# Side-chain replacements in a minibinder against TsaE

An isoleucine follows two glycines on a strand near the N terminus of the target, and both a strand and a helix of the starting binder lay against it. The target was TsaE, a tRNA threonylcarbamoyladenosine biosynthesis protein from Alphaproteobacteria, and the binder had 64 residues.

Target sequence: MGNKEGGILRRDQLDEQAVARLGALLSSSLQPGDLITLSGTLGVGKSVMARAILRGLKVLDDIPSPTFTLVQHYPHAMIPAHHADLYRLQGGDDVLELGLEECLQEGILLVEWPERLGNINAISRLDIRLESAGDDMRHVVAMAQGSITQRLGSWPDLG

Starting binder: RVRVKIIRIPRGDGSLFLRFTFDDDSLSDEEVRRYLEILENRFVDNPGSFEGDEQTVWVSPDDQ

Here is the predicted structure of the unmutated complex.
Amino acid sequence: MGNKEGGILRRDQLDEQAVARLGALLSSSLQPGDLITLSGTLGVGKSVMARAILRGLKVLDDIPSPTFTLVQHYPHAMIPAHHADLYRLQGGDDVLELGLEECLQEGILLVEWPERLGNINAISRLDIRLESAGDDMRHVVAMAQGSITQRLGSWPDLG
Amino acid sequence: RVRVKIIRIPRGDGSLFLRFTFDDDSLSDEEVRRYLEILENRFVDNPGSFEGDEQTVWVSPDDQ
Repeated sequence: MGNKEGGILRRDQLDEQAVARLGALLSSSLQPGDLITLSGTLGVGKSVMARAILRGLKVLDDIPSPTFTLVQHYPHAMIPAHHADLYRLQGGDDVLELGLEECLQEGILLVEWPERLGNINAISRLDIRLESAGDDMRHVVAMAQGSITQRLGSWPDLG
Repeated sequence: RVRVKIIRIPRGDGSLFLRFTFDDDSLSDEEVRRYLEILENRFVDNPGSFEGDEQTVWVSPDDQ
């Protein structure tokens, strides 16, 4: 039987603290080579989740926003981690100059505003969409492909 | 079309995870993504449609 896998994670009605807690929980499922993308409108909580994921990987120092620098590198995290924000990027050719495929080969690659990411070859990816639910609340829907799929659903084997 | 096994996994933090296993090793990553979009609409956007903790369904790329 073939083993192509995918998954969908959904959680509704998260305040900002719940977004951070979800990011921290997700960080425990990450391995080198994972691509994590974060999409949603400005202010919906993408950076909150990104910071929580990095904190879960033991980035304890300041986590500056990469909006200006486009990419921030954390080679000393528990898993080497690279945090990109493509909001200010112009055109798809500029993304190739950022070396994101090399980042992904070295560790995990976390991308805010992935609409300008283009096609990147990731064998394991989690695409997270945050959608406003009003009243400073949001829904989170994440689509998993590749080996991260099994890691997101790991409850103790009871069978 | 393709046969898909679905496992429903509630998580301790209140999130719901559906894991899909496609019975076709030849699917490209883009084809898998297309099926996942269909499955999201069918089983995640309509939460009352899933029955039990595990089921197997057929999915066509032409499904909505």

All structures here were computer models, and every binding outcome was predicted from them rather than measured. Each mutant was compared with the parent, meaning the best design up to that point. Replacements were always made in the binder.

## Arg11Glu + Phe17Leu

Arg11, on the binder's first strand, packed against target Leu9 and hydrogen-bonded to the Leu152 backbone. Phe17, on the second strand, touched target Gly7, Ile8, Leu9, Thr149, Leu152 and Gly153. The pair was expected to help, and this mutant became the parent. Glu11 only grazed target Gly153 and Trp155, while Leu17 kept the hydrophobic contacts with Leu9 and Leu152. The reduced contact did not explain the gain, and neither replacement could be credited alone.

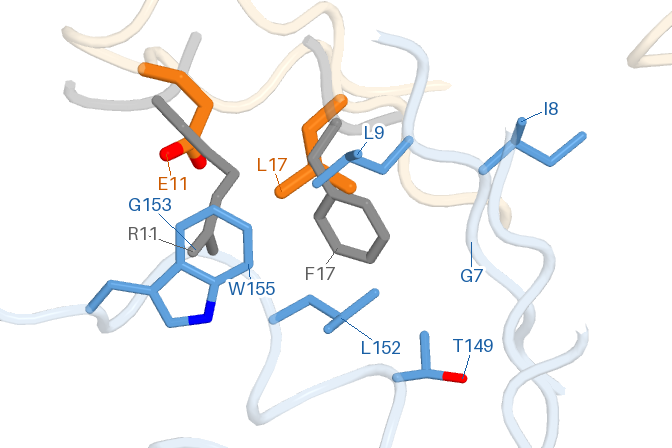
Arg11Glu + Phe17Leu near target Leu9, Leu152, Gly153 and Trp155, with old side chains gray, new ones orange and target residues blue. Dashes in these pictures mark polar contacts in a single prediction; the text goes by what most predictions agree on, which may be fewer bonds.

## Phe22Tyr

Phe22, on the second strand, paired its backbone with target Lys4 and packed against Lys4 and Glu5. Tyrosine was expected to hurt badly. Those contacts survived, although binder Asp13 lost its backbone hydrogen bond to target Arg11. The position may suit a wholly nonpolar ring, but the local contacts did not account for so large a penalty.

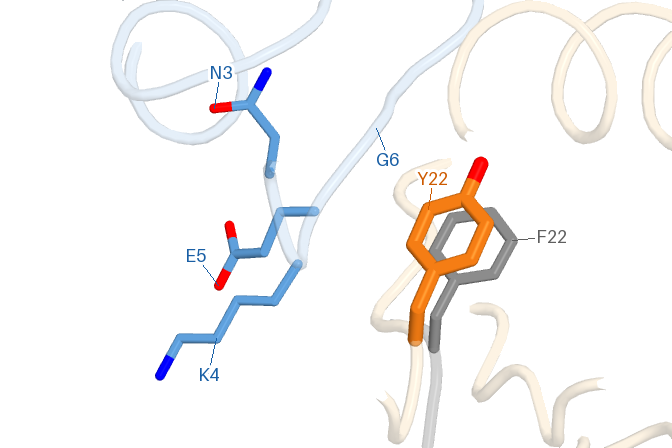
Phe22Tyr beside target Lys4 and Glu5.

## Leu18Ala

Leu18, midway along the second strand, formed a backbone hydrogen bond with target Ile8. Trimming it was expected to hurt severely. Ala18 kept that bond, but binder Leu16 lost its pairing with target Arg10, and Asp13 lost its hydrogen bond and salt bridge to Arg11. A bulky side chain here probably helped hold the strand in position.

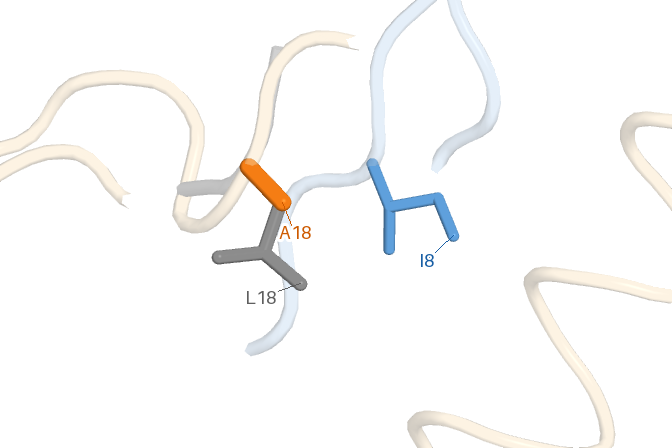
Leu18Ala beside target Ile8.

## Leu16Asn

Leu16 paired backbone to backbone with target Arg10. The asparagine mutant was expected to hurt binding. The pairing remained, but binder Asp13 lost its backbone bond to target Arg11, so leucine may have supported the adjoining loop.

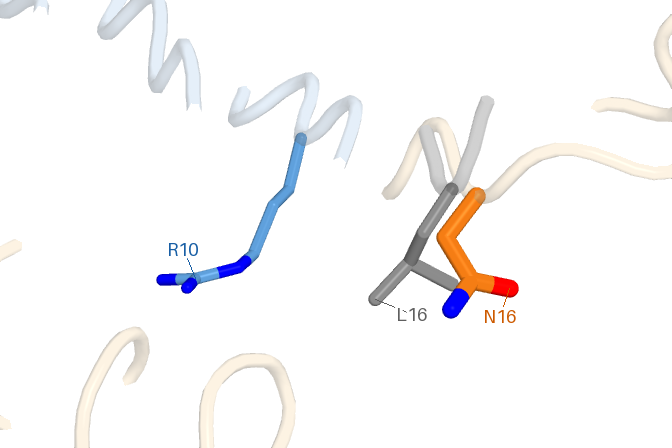
Leu16Asn beside target Arg10.

## Val44Leu

Val44, on the binder's helix, packed against target Ile8 and Arg10. The extra carbon of leucine was expected to hurt. Leu44 touched the same two residues, which suggested, without showing it, that compact valine fitted the space better.

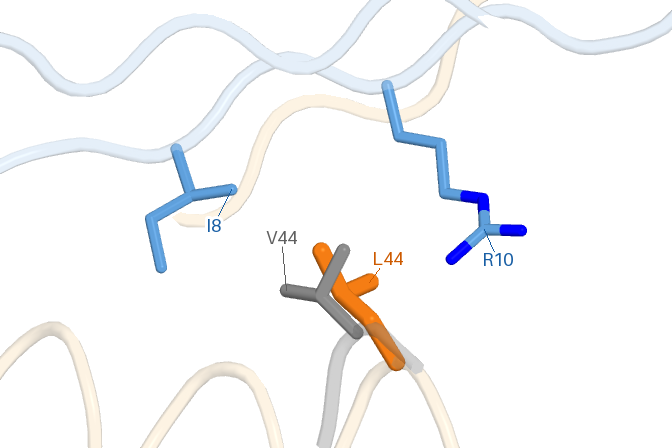
Val44Leu against target Ile8 and Arg10.

## Ser15Tyr + Phe22Asn

On the second strand, Ser15 touched target Arg11, and Phe22 paired with Lys4 and packed on Lys4 and Glu5. Together the replacements were expected to hurt greatly. Tyr15 reached target Leu9 and Leu22 and hydrogen-bonded to Arg11, but Asn22 traded the phenylalanine's contacts for a backbone bond to target Asn3. Binder Asp13 also lost both its bonds to Arg11. Either replacement could have disturbed the strand.

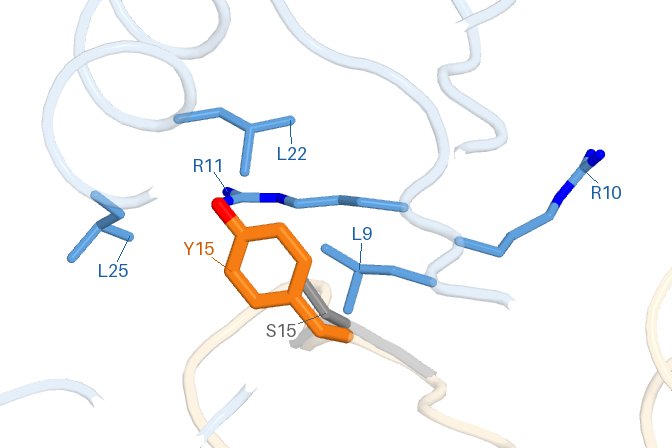
Ser15Tyr near target Leu9, Arg11 and Leu22.

## Leu27Tyr

Leu27, in the loop before the helix, made a backbone hydrogen bond to target Lys4. Tyrosine was expected to hurt here. The bond held, but binder Val32 came away from target Gln145, perhaps because the larger ring nudged the helix.

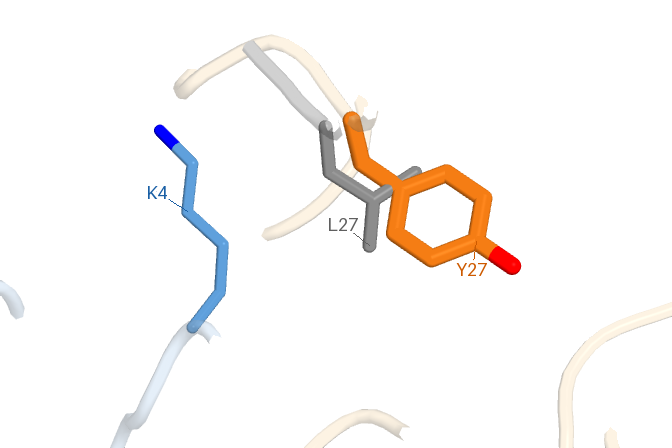
Leu27Tyr beside target Lys4.

## Glu11Asn + Glu37Met

Glu11 grazed target Gly153 and Trp155, and Glu37, on the helix, brushed Met143. Little change in binding was expected from this pair, and the parent was kept. Asn11 and Met37 stayed at the fringe of the interface, where the two charges seemed to matter little.

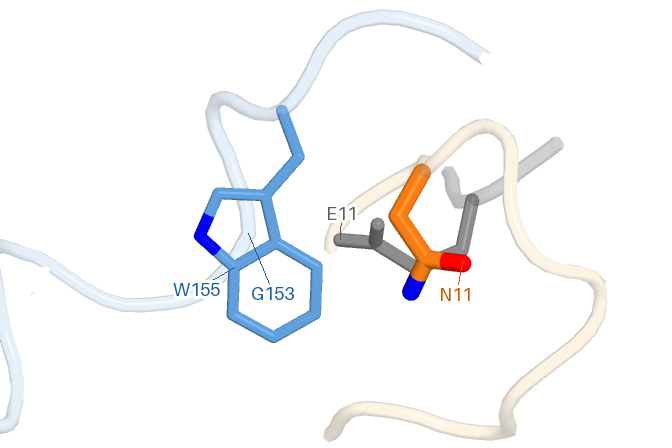
Glu11Asn near target Gly153 and Trp155.

## Leu17Val

Leu17 rested on target Leu9 and Leu152. Valine was expected to do about as well and was not carried forward. It retained both contacts and added Gly153, so a smaller aliphatic side chain apparently sufficed for this hydrophobic patch.

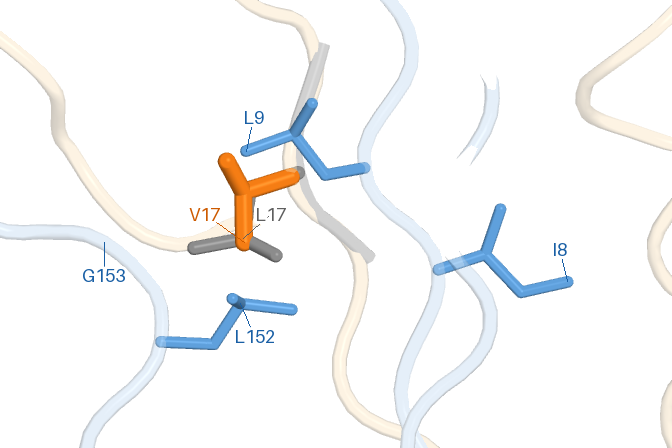
Leu17Val against target Leu9, Leu152 and Gly153.

## Asp23Thr + Glu40Asp

Asp23, in a loop, hardly reached target Asn3. Glu40, on the helix, packed on target Ile8 and formed a salt bridge with Arg129. The combination was expected to hurt substantially. Thr23 remained peripheral, while Asp40 kept the glutamate's contacts and added packing on Met143 and a salt bridge with Arg10. However, binder Val44 left target Ile8 and Arg33 left Met143. Aspartate, shorter and less suited to helices, may have shifted the helix, though its effect was not isolated.

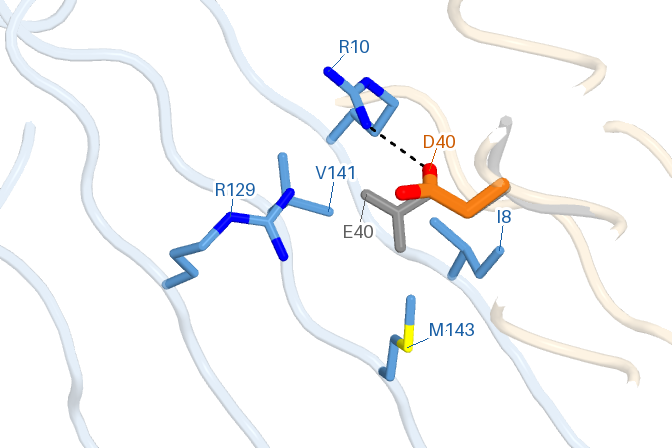
Glu40Asp among target Ile8, Arg10, Arg129 and Met143.

## Glu37Asp

Glu37 had only a glancing contact with target Met143. Shortening it was expected neither to help nor to hurt, so the parent stood. Asp37 was just as marginal, and the loss of binder Arg33's hydrogen bond to target Gln145 appeared tolerable.

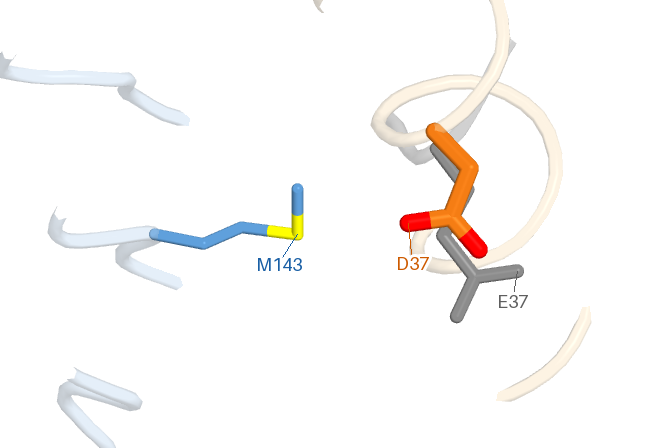
Glu37Asp near target Met143.

## Asp13Lys + Leu36Phe

Asp13, in the loop between the strands, held target Arg11 through a salt bridge and a backbone hydrogen bond. Leu36, on the helix, packed against target Gly6, Met143 and Gln145. This mutant was expected to hurt heavily. Lys13, now matching the arginine's charge, scarcely touched it. Phe36 added target Ala144, but binder Asp29 lost its bond to Gln145. Charge repulsion, crowding under the helix or both could have been responsible.

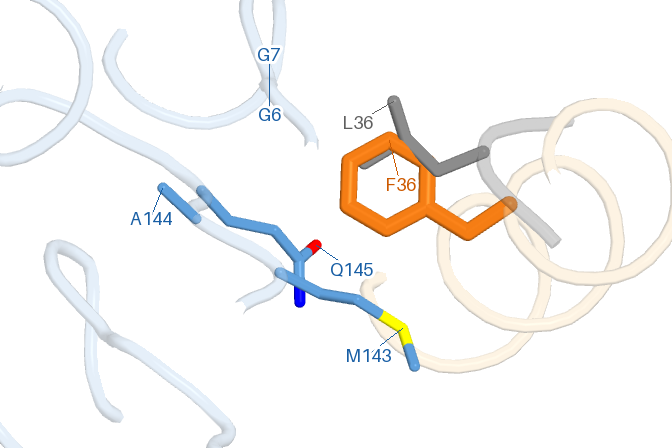
Leu36Phe against target Gly6, Met143, Ala144 and Gln145.

## Glu40Arg

Glu40 lay on target Ile8 and paired its charge with Arg129. The reversal was expected to make little difference, and the parent was retained. Arg40 packed on Ile8 and Val141 despite sitting near the like-charged Arg129. A long side chain suited to a helix therefore seemed more important than the salt bridge.

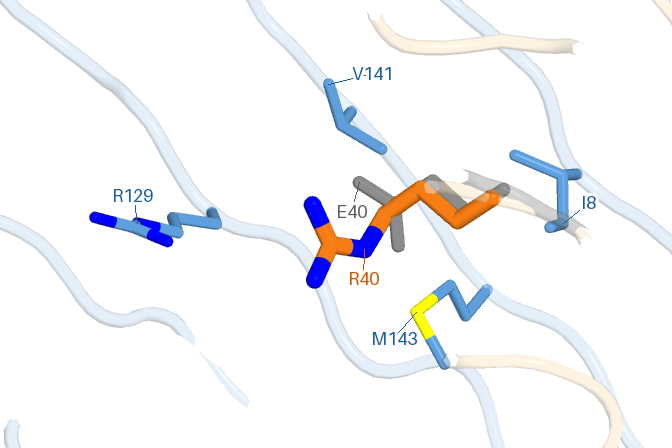
Glu40Arg among target Ile8, Arg129 and Val141.

## Leu16Thr + Val32Leu

Leu16 shared a backbone bond with target Arg10, and Val32, early in the helix, touched Lys4 and Gln145. The two replacements were expected to hurt. Thr16 kept its bond, but Leu32 lost target Lys4, as did the salt bridge from binder Asp29. A looser hold on Lys4 was plausible, although a change at position 16 had already been unfavorable alone.

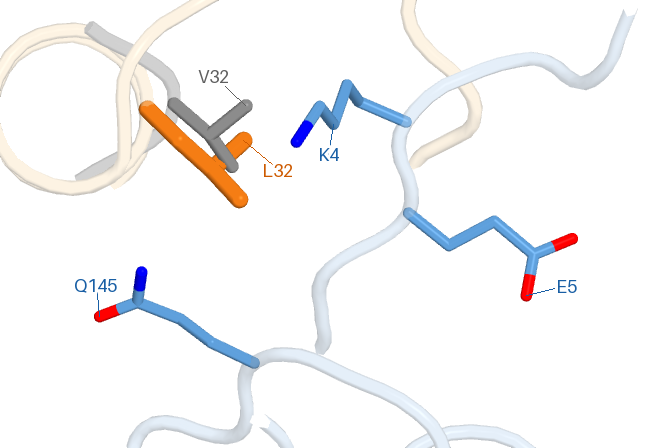
Val32Leu near target Lys4 and Gln145.

## Leu16Trp + Val32Glu

Leu16 again started out paired with target Arg10, and Val32 packed on Lys4 and Gln145. This time the replacements were expected to hurt sharply. Glu32 gained hydrogen bonds to target Gln145 and the Gly6 backbone, while Trp16 touched Arg10 without the backbone pairing. A frayed strand or a partly buried charge may have outweighed the new bonds.

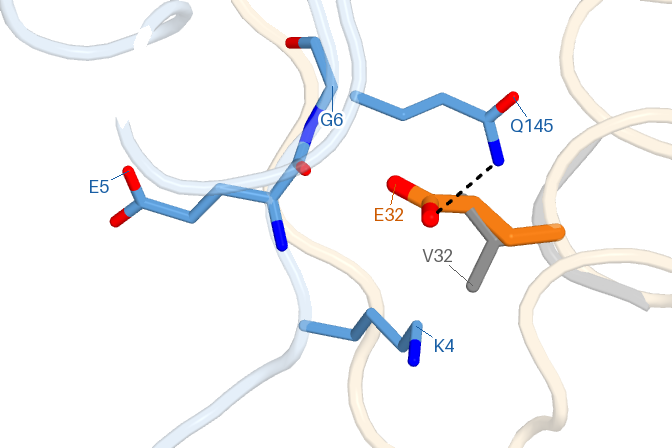
Val32Glu near target Lys4, Gly6 and Gln145.

## Leu17Asp + Leu18Arg

Leu17 covered target Leu9 and Leu152, and Leu18 paired with the Ile8 backbone. Placing charges at both was expected to hurt markedly. Asp17 left Leu152 and formed a salt bridge with target Arg11, while Arg18 kept its pairing and packed on Ile8. Binder Asp13 lost its bonds to Arg11, and Leu16 its bond to Arg10. The strand had probably rearranged around two charges in formerly hydrophobic places.

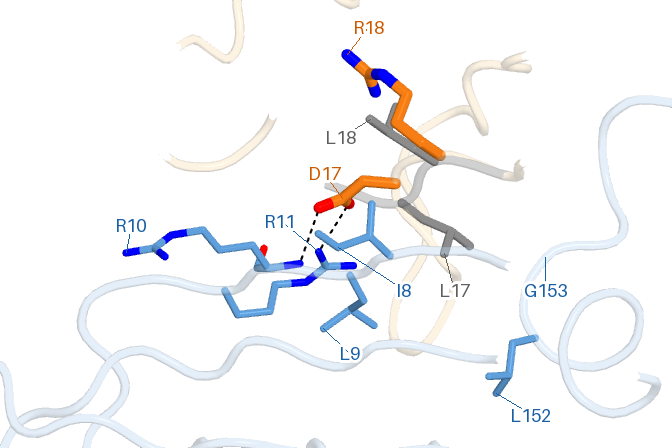
Leu17Asp + Leu18Arg near target Ile8, Leu9, Arg11 and Leu152.

## Leu18Tyr

Leu18 met the target through its backbone bond to Ile8. Tyrosine was expected to help, and this mutant became the parent. Tyr18 made the same bond, while binder Glu11 gained a hydrogen bond to the target Ser154 backbone and Asp13 packed on Leu25. Those contacts had also appeared in poorer mutants and could not explain the gain alone. The large, strand-favoring ring may instead have steadied the binder itself.

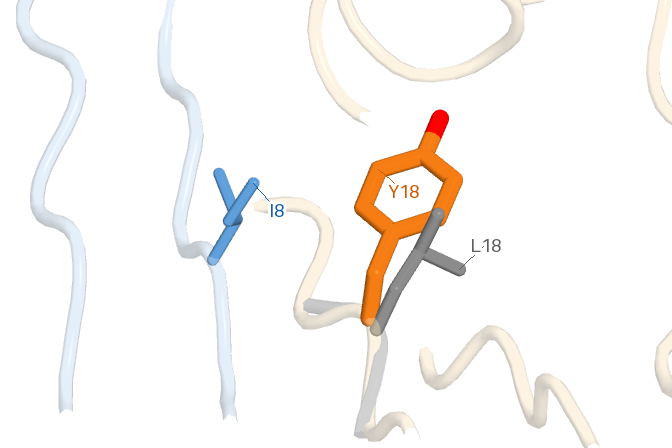
Leu18Tyr beside target Ile8.

## Glu40Pro

Glu40 still packed on target Ile8 and formed its salt bridge with Arg129. Proline was expected to hurt profoundly. Pro40 touched Ile8 but lost the salt bridge. Since arginine had been tolerated, the likelier cause was distortion of the helix by a residue that cannot donate a backbone hydrogen bond.

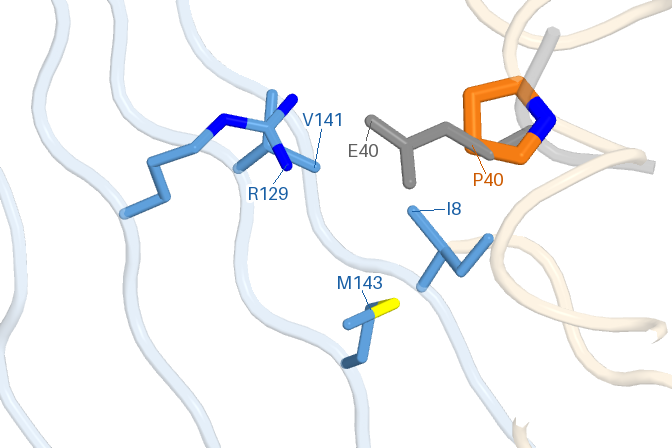
Glu40Pro near target Ile8 and Arg129.

## The resulting design

The best design carried Arg11Glu + Phe17Leu + Leu18Tyr. It was predicted to bind better than the starting design, with a confidently modelled interface.

Final binder: RVRVKIIRIPEGDGSLLYRFTFDDDSLSDEEVRRYLEILENRFVDNPGSFEGDEQTVWVSPDDQ

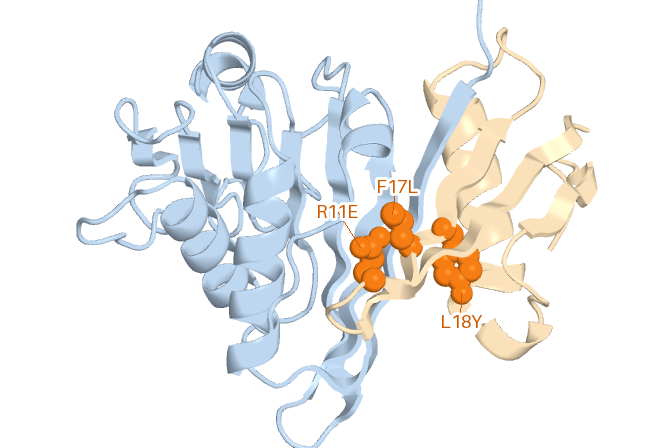
The final complex, with the target pale blue, the binder pale orange and the side chains that differ from the start shown as orange spheres.

## What the target wants from a binder

The predictions favored a continuous strand in which binder positions 16, 18, 20 and 22 paired with the backbones of target Arg10, Ile8, Gly6 and Lys4. Along it they favored leucine at 16, an aliphatic residue at 17 over target Leu9 and Leu152, a large uncharged side chain at 18, preferably tyrosine, and phenylalanine at 22. Binder Phe20, which covered target Gly6 through Ile8, was never varied.

On the helix, the best models kept Val32, Leu36 and Val44, with a long side chain of either charge at 40 against target Ile8. Binder Asp13, Arg33 and Asp45 formed salt bridges with target Arg11, Asp127 and Arg10, respectively, though none was tested alone. Positions 11 and 37 seemed permissive.

The predictions argued against a small residue at 18, a polar group at 22, extra bulk at 27 or 44 and proline at 40. Paired replacements also cast doubt on charges at 17, 18 and 32, and on larger side chains at 32 and 36. New contacts often accompanied weaker predicted binding when the existing strand pairing or helix packing was disturbed.